Fitting an antibody to a B12-binding domain

A protein surface that mixes charged and greasy side chains poses an awkward chemical problem. A binder gains from covering the greasy parts, but any charge it pulls out of water along the way needs a new partner. The site considered here, on a bacterial B12-binding domain-containing protein, is such a surface: largely helical, with lysines and glutamates scattered among hydrophobic residues.

The target sequence is: MLIAKPGLDGHDKGAKVVVHALKEAGIEVLYTGLHKTIDEIVNTALEEDVDVIGLSVYSGAHLPLSKKLMEQLKENKLTDKLVLVGGNIPLGDVKVLKEYGVAEVFPVGAKLDEIIEFIKKRVGERNEKI

The starting binder is an antibody Fv with a heavy and a light chain: VH: QVQLQESGAEVMKPGASVKISCKATGYTFKYFYLEWVKQRPGHGLEWIGEIFPYLGSAYYNEKFKGKATFTADTSSNTAYMQLSSLTSEDSAVYYCARFFLGEIYWGQGTTLTVSS VL: DIELTQSPATLSVTPGDSVSLSCRASQSVSKVVHWYQQKSHESPRLLIKYASESASGIPSRFSGSGSGTDFTLSINSVETEDFGMYFCQQIYSESSTFGGGTKLEIK

Folding the sequences together gives this model.
């Protein structure tokens, strides 16, 4: 799974908590660190052949960044990747993100167990297809 | 290239149940929400709800709780909506639909007629 | 549920006229409103998304505006193919709703 903080977002405390919880649950996690471009995130996802891409966005730029991510995933034929978005997400933006193609949205205060369960199901499905 | 193909028209008696299908091609069916919409003549459009096929989790408009049940079969890329305890008010065209990048893709619609 | 009230219910115009269709929400829906056109025996067609963004392939004579509770679809110089039904939809809440529709018909 790839965890990224795109754009000029300097808020990484929540992302690090999620990264730690996922690693404790036995999930292989790549964390890109701060200030990645969408191009860099997509290139890393392709290069590392990740199953899940998570964006952590607290800056308020979640709509344009998520739209750009989905556009680039389509262009690279990577829409078989599960996309999650978390951070400071207003209620009215949740369905907009889903209409872009985001699979699930985890605002501040979301249950870590729900995130972990979602990702574990994706990993289990990949193993079944073998 | 995205295509949603719905099942054919249905004629049903009051009190029966019906299951409408929506087969998806051209995209990763299980990772995108699929919505159901009802249209009665003269009553416009009603949002019934949505399903996320990967988890099988569904959210329903309160008006349709107990009336509609969504399921999905990710192995056949097919979504289903079951309508129970049919009445004449259930006579409508039913659409499945899917958004991607702020654009919507519709099924062709399934006409349901409930008459005694 | 958030109610959407469209007005007028019917609008009779001559081709070449410019018109505005109203959609009013019972509570604020921010800018999260879509507009659809529907012709007889067809699936709805997305015209305007998120209050003011043009959908793919939509003629520039269609535009949208508004925020909060009051939304407008404008058609500049109506053409004969524009006659039909128009619906607004809010997707702000988990339970989406549609307006009752406006019929645009030839005078």
């Amino acid at each position: 799974m790839l965890i990224a903080k795109p754009g000029l977002d300097g808020h990484d405390k929540g992302a690090k908590v999620v990264v730690h919880a996922l690693k404790e649950a036995g999930i292989e996690v790549l964390y890109t660190g701060l200030h990645k471009t969408i191009d860099e995130i997509v290139n890393t996802a392709l290069e590392e052949d990740v199953d899940v891409i998570g964006l952590s966005v607290y800056s308020g730029a979640h709509l344009p960044l998520s739209k750009k991510l989905m556009e680039q995933l389509k262009e690279n034929k990577l829409t078989d990747k599960l996309v999650l978005v978390g951070g400071n997400i207003p209620l009215g933006d949740v369905k907009v993100l889903k209409e872009y193609g985001v699979a699930e949205v985890f605002p501040v205060g979301a249950k870590l167990d729900e995130i972990i369960e979602f990702i574990k199901k994706r990993v289990g499905e990949r193993n079944e297809k073998i | 290239q995205v295509q949603l193909q719905e099942s054919g028209a249905e004629v049903m008696k009051p009190g029966a149940s019906v299951k409408i299908s929506c087969k998806a091609t051209g995209y990763t069916f299980k990772y995108f929400y699929l919505e159901w919409v009802k249209q009665r003549p003269g009553h416009g459009l009603e949002w019934i709800g949505e399903i996320f096929p990967y988890l099988g989790s569904a959210y329903y408009n309160e008006k349709f709780k107990g009336k509609a049940t969504f399921t999905a079969d990710t192995s056949s890329n097919t979504a289903y909506m079951q309508l129970s305890s049919l009445t004449s008010e259930d006579s409508a065209v039913y659409y499945c639909a899917r958004f991607f990048l702020g654009e919507i893709y519709w099924g062709q619609g399934t006409t349901l007629t409930v008459s005694s | 549920d958030i109610e959407l009230t469209q007005s007028p219910a019917t609008l009779s115009v001559t081709p070449g006229d410019s018109v505005s269709l109203s959609c009013r929400a019972s509570q604020s829906v921010s800018k999260v409103v879509h507009w659809y056109q529907q012709k007889s025996h067809e699936s709805p067609r997305l015209l305007i998304k998120y209050a003011s963004e043009s959908a793919s392939g939509i003629p520039s004579r269609f535009s949208g505006s508004g925020s909060g509770t009051d939304f407008t679809l404008s058609i500049n110089s109506v053409e004969t193919e524009d006659f039909g039904m128009y619906f607004c939809q809010q997707i702000y809440s988990e339970s989406s709703t549609f307006g009752g529709g406006t019929k645009l018909e030839i005078k």

Residues are numbered sequentially along each chain, not by an antibody scheme. All structures and outcomes here are computed, with binding judged from predicted interfaces and never measured. Each variant is made from the running best and compared with it.

The first variant combines heavy Glu50Pro and heavy Tyr54Arg, and the modelled interaction gets much weaker. In the starting design, heavy Glu50 forms a salt bridge with target Lys95, while heavy Tyr54 lies against target Lys121, Arg122 and Glu125 and hydrogen bonds to the backbone there. The variant has no reliable docking position, so its contacts are unknown. Removing an acid and adding a base may both suit this basic neighborhood poorly.

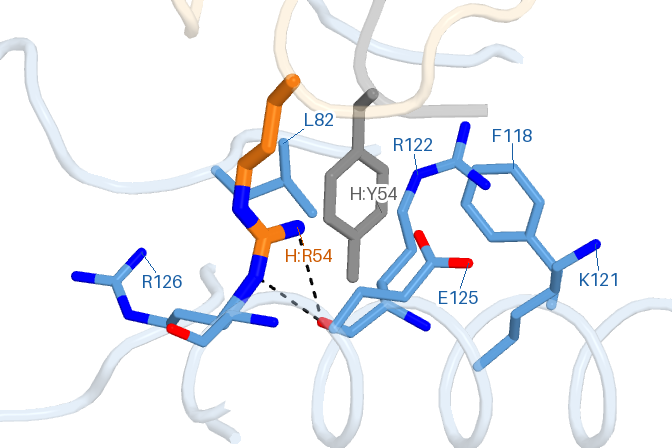
Heavy Tyr54Arg near target Lys121, Arg122 and Glu125, with the old side chain gray, the new one orange and target residues blue. Throughout, dashed lines are the polar contacts of just the one model drawn; a bond that most other predictions lack is treated as absent in the text.

Heavy Tyr31Arg with heavy Phe99Leu is predicted to be harmful. Heavy Arg31 still touches target Asp80 and Leu82 but lacks the tyrosine's packing and hydrogen bond with target Arg122. Heavy Leu99 rests on target Glu99, as the phenylalanine does. A salt bridge from heavy Glu50 to target Lys98 appears but apparently cannot compensate, and either replacement could be responsible.

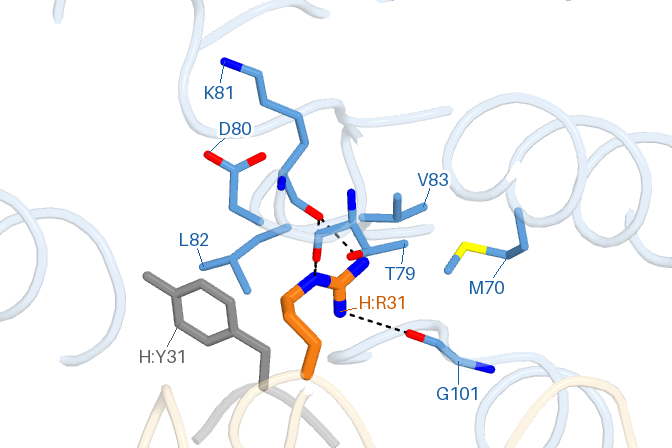
Heavy Tyr31Arg beside target Asp80, Lys81 and Leu82.

On its own, heavy Phe99Pro is disfavored by the calculation. Proline keeps the contact with target Glu99, but nearby heavy Gly102 loses its backbone hydrogen bond to that residue. Proline restricts backbone geometry, so it probably disturbs the shape of this loop, CDR-H3.

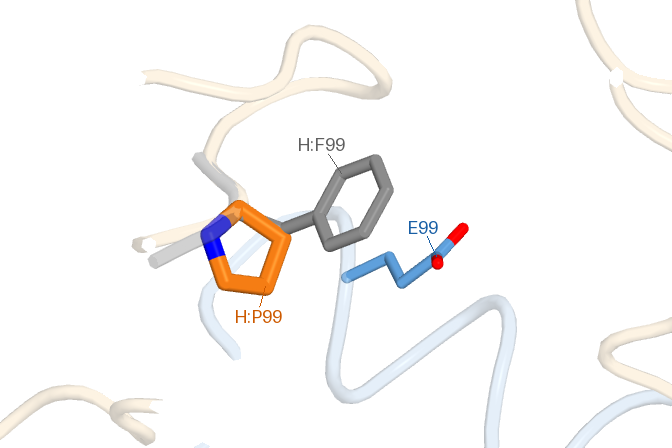
Heavy Phe99Pro with target Glu99.

Next come heavy Leu101Trp and light Ile91Met, a pair that underperforms badly in silico. Heavy Leu101 sits against target Met70 and Glu71, its backbone bonded to target Glu99 and Tyr100, and light Ile91 touches target Lys95 and Glu99. No dependable complex emerges once they are replaced. Tryptophan may be too bulky here, though its effect cannot be separated from the methionine's.

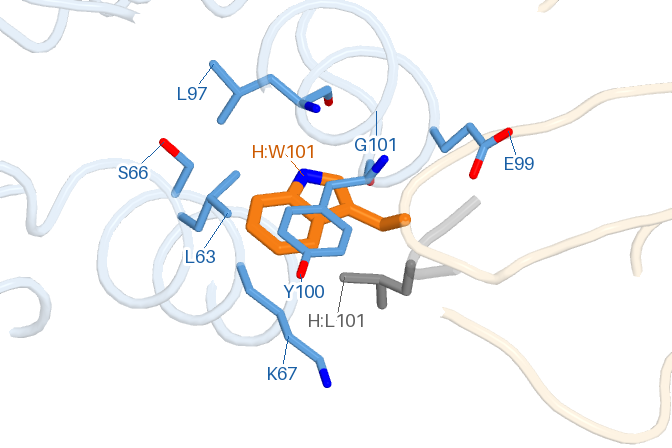
Heavy Leu101Trp overlaid on the earlier design's pose, near target Lys67, Glu99 and Tyr100.

With heavy Leu55Phe, in CDR-H2, the modelled interaction gets stronger. The leucine touches target Phe118 and Lys121. The phenylalanine keeps Phe118, trades Lys121 for target Leu82 and Arg122, and hydrogen bonds to that arginine through its own backbone. A larger, flat side chain plausibly spans the hydrophobic patch between strand and helix better, even though heavy Tyr31 lets go of target Arg122. This variant becomes the running best.

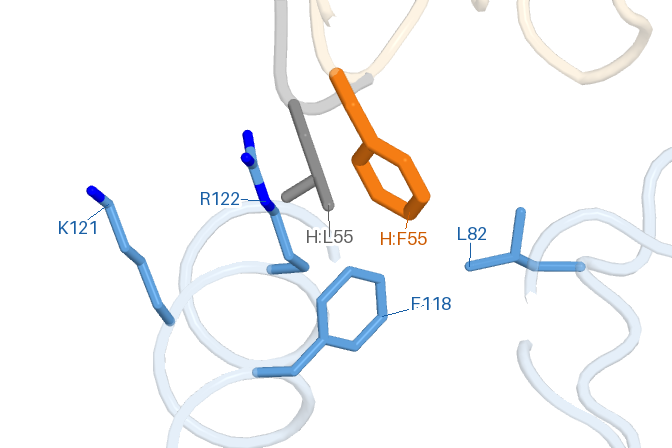
Heavy Leu55Phe among target Leu82, Phe118, Lys121 and Arg122.

Pairing heavy Phe55Arg with heavy Phe100Tyr is expected to hurt greatly. The prediction no longer settles on a trustworthy arrangement. Arginine would put a positive charge on the hydrophobic patch, next to target Arg122. Heavy Phe100 lies against target Met70, Lys74 and Thr79, where an added hydroxyl might also be hard to accommodate.

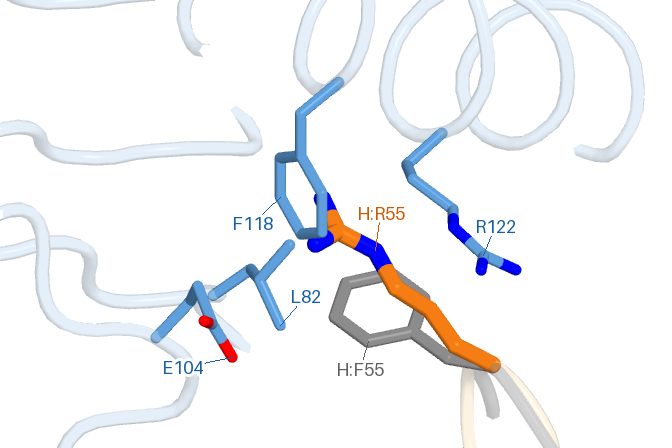
Heavy Phe55Arg placed on the earlier design's pose, with target Leu82, Glu104, Phe118 and Arg122.

Heavy Tyr54Ile plus light Tyr50Arg leaves the modelled interaction about as strong as before. Heavy position 54 gives up packing and a hydrogen bond at target Arg126 and touches target Glu125 instead. Light position 50 keeps target Val96 but loses target Tyr100 and its hydrogen bond to target Glu99. New contacts from heavy Thr28 and Phe32 to target Thr79 may offset these losses. Neither replacement is carried forward.

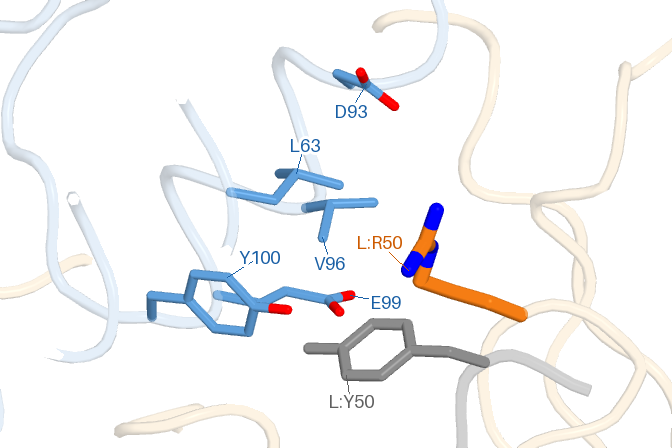
Light Tyr50Arg near target Val96, Glu99 and Tyr100.

The variant carrying heavy Phe99Asn and light Tyr92Leu is strongly disfavored by the calculation. The original rings cover target Glu99 and Gly92, respectively, and without them the antibody cannot be placed with confidence. The smaller side chains may leave gaps at either spot.

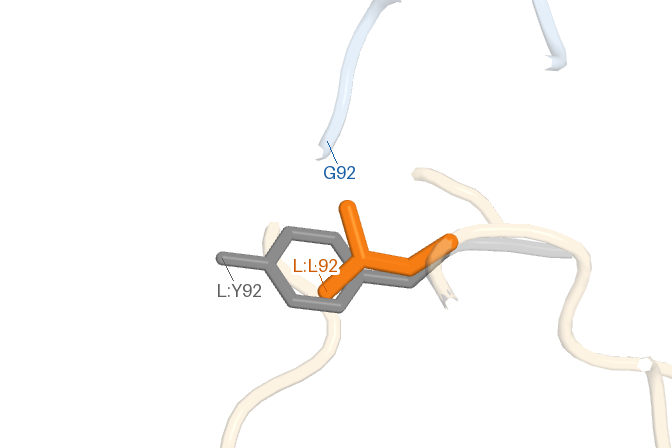
Light Tyr92Leu superimposed on the earlier design's pose, beside target Gly92.

Heavy Glu50Asp is predicted to be harmless but brings no clear gain. Aspartate has the same charge and is one carbon shorter, which probably explains why the salt bridge to target Lys95 disappears with no steady contact in its place. That bridge therefore seems dispensable, although contacts also shift elsewhere. The running best keeps its glutamate.

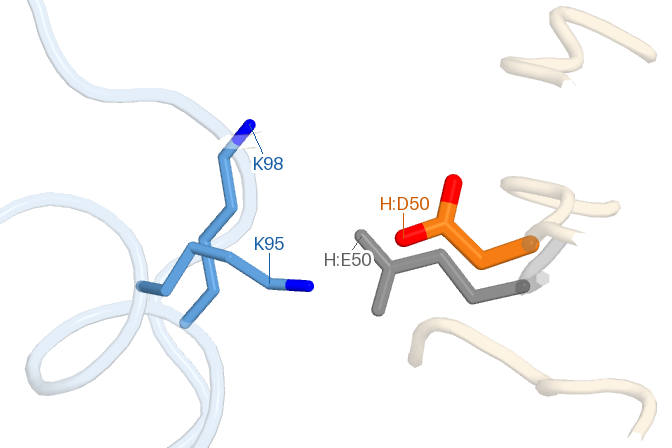
Heavy Glu50Asp with target Lys95 and Lys98.

When heavy Leu101Asn is combined with light Tyr50Phe, the modelled interaction gets far weaker. There is no reliable structure to inspect, but asparagine would bring a polar amide to target Met70, and phenylalanine lacks the hydroxyl that bonds to target Glu99. The earlier variant with light Arg50 loses that bond at no net cost, so suspicion leans toward the heavy replacement, without proof.

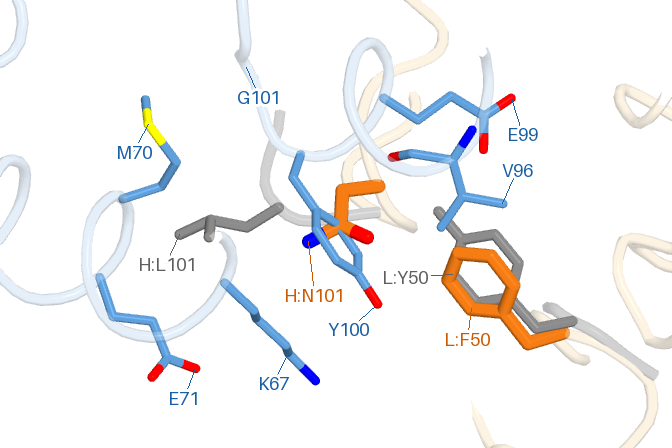
Heavy Leu101Asn and light Tyr50Phe overlaid on the earlier design's pose, around target Met70, Glu71, Val96 and Glu99.

Heavy Phe99Tyr together with light Val32Leu is predicted to be very harmful. In the running best, these positions meet target Glu99 and Val96, a turn apart on one helix. The variant yields no convincing binding mode. Both replacements add bulk, so crowding against that helix is one possible cause.

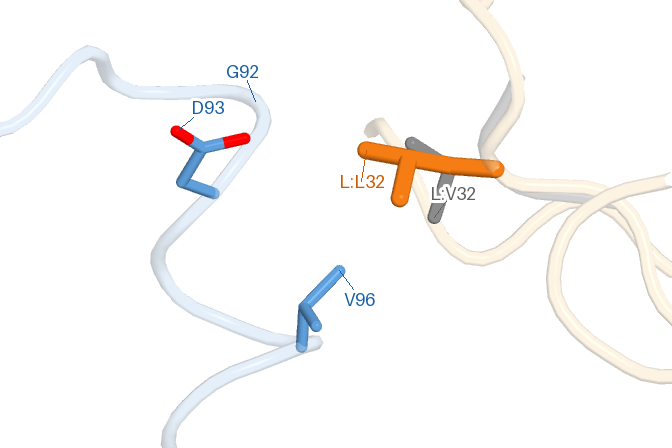
Light Val32Leu placed on the earlier design's pose, near target Gly92, Asp93 and Val96.

Another variant joins heavy Phe99Gly to light Ser93Asp and underperforms by a wide margin in silico. Its placement on the target is uncertain. Glycine removes the side chain resting on target Glu99 and may loosen CDR-H3. Light Ser93 only grazes target Lys95, which makes the glycine the likelier cause, though the new charge could matter too.

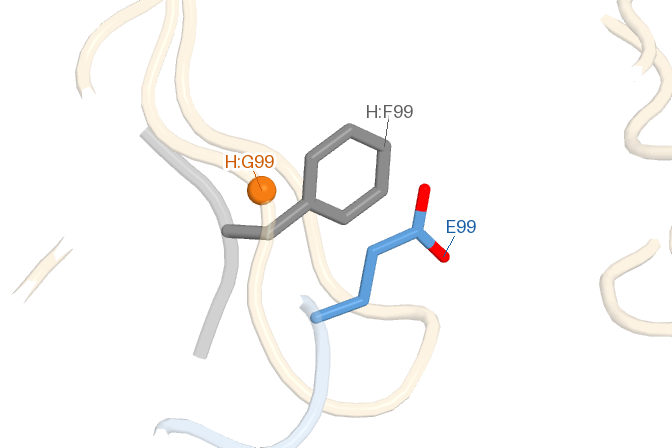
Heavy Phe99Gly superimposed on the earlier design's pose, with target Glu99.

Heavy Thr28Asn and light Glu94Leu are together expected to help. Heavy position 28 exchanges packing on target Asp80 for a hydrogen bond to target Thr79, a natural role for an amide. Light Glu94 only brushes target Lys95, whereas leucine settles against target Val94, turning a little-used charge into a hydrophobic contact. Elsewhere, heavy Glu50 gains a salt bridge to target Lys98 as heavy Tyr33 loses its hydrogen bond there. The credit cannot be divided, and both replacements enter the running best.

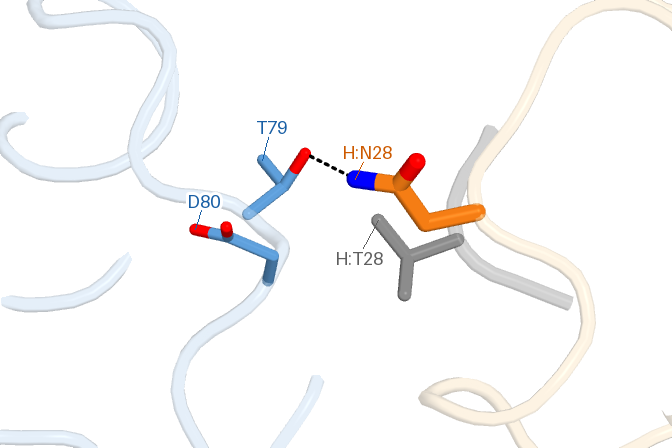
Heavy Thr28Asn beside target Thr79 and Asp80.

Heavy Leu101Tyr, made alone, weakens the modelled interaction. Leucine nestles among target Met70, Glu71, Lys74 and Tyr100. Tyrosine keeps Met70 and Lys74 but leaves the others for target Thr79, and the backbone bond to target Glu99 passes to heavy Gly102. Heavy Asn28 and Phe32 both lose target Thr79, which suggests that the longer side chain fits poorly and displaces its neighbors. The leucine stays.

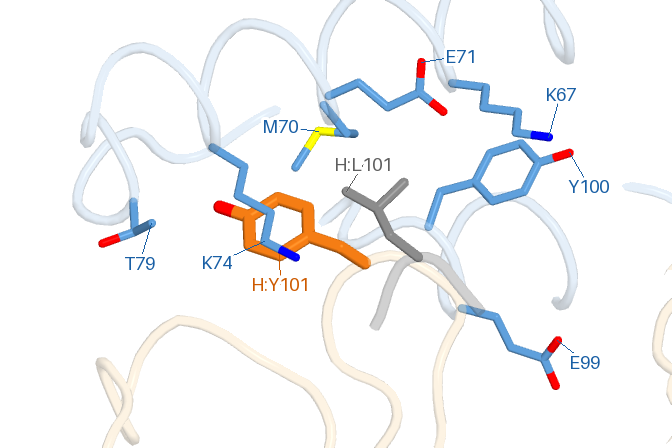
Heavy Leu101Tyr among target Met70, Glu71, Lys74, Thr79 and Tyr100.

The best design overall carries heavy Thr28Asn, heavy Leu55Phe and light Glu94Leu. It far outperforms the starting antibody in silico, and its interface is predicted with confidence.

Its sequence is: VH: QVQLQESGAEVMKPGASVKISCKATGYNFKYFYLEWVKQRPGHGLEWIGEIFPYFGSAYYNEKFKGKATFTADTSSNTAYMQLSSLTSEDSAVYYCARFFLGEIYWGQGTTLTVSS VL: DIELTQSPATLSVTPGDSVSLSCRASQSVSKVVHWYQQKSHESPRLLIKYASESASGIPSRFSGSGSGTDFTLSINSVETEDFGMYFCQQIYSLSSTFGGGTKLEIK

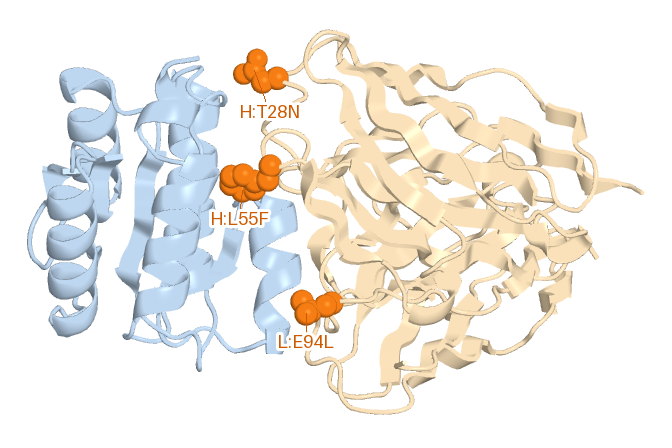
The whole final complex, with the target pale blue, the binder pale orange and the side chains that differ from the start as orange spheres.

Against this target, the predictions favor well-sized hydrophobic side chains with polar partners close by. At the center is target Glu99, covered by heavy Phe99 and light Ile91 and hydrogen bonded by light His34, light Tyr50 and the backbone of heavy Leu101. That leucine also lies between target Met70 and Tyr100, with heavy Phe100 alongside. The patch at target Leu82 and Phe118 favors an aromatic ring at heavy 55, the only gain traced to a single replacement. Toward the edges, an amide at heavy 28 and a hydrophobic side chain at light 94 are favored as a pair. Heavy Glu50 pairs with target Lys95 and Lys98, although a shorter acid appears tolerable in an earlier design.

The predictions argue mainly against disturbing CDR-H3. Every variant that alters heavy Phe99, Phe100 or Leu101 is disfavored, though only proline at 99 and tyrosine at 101 are tested alone. Added arginine also looks unpromising on this lysine-rich site, since no variant that introduces one is predicted to bind better.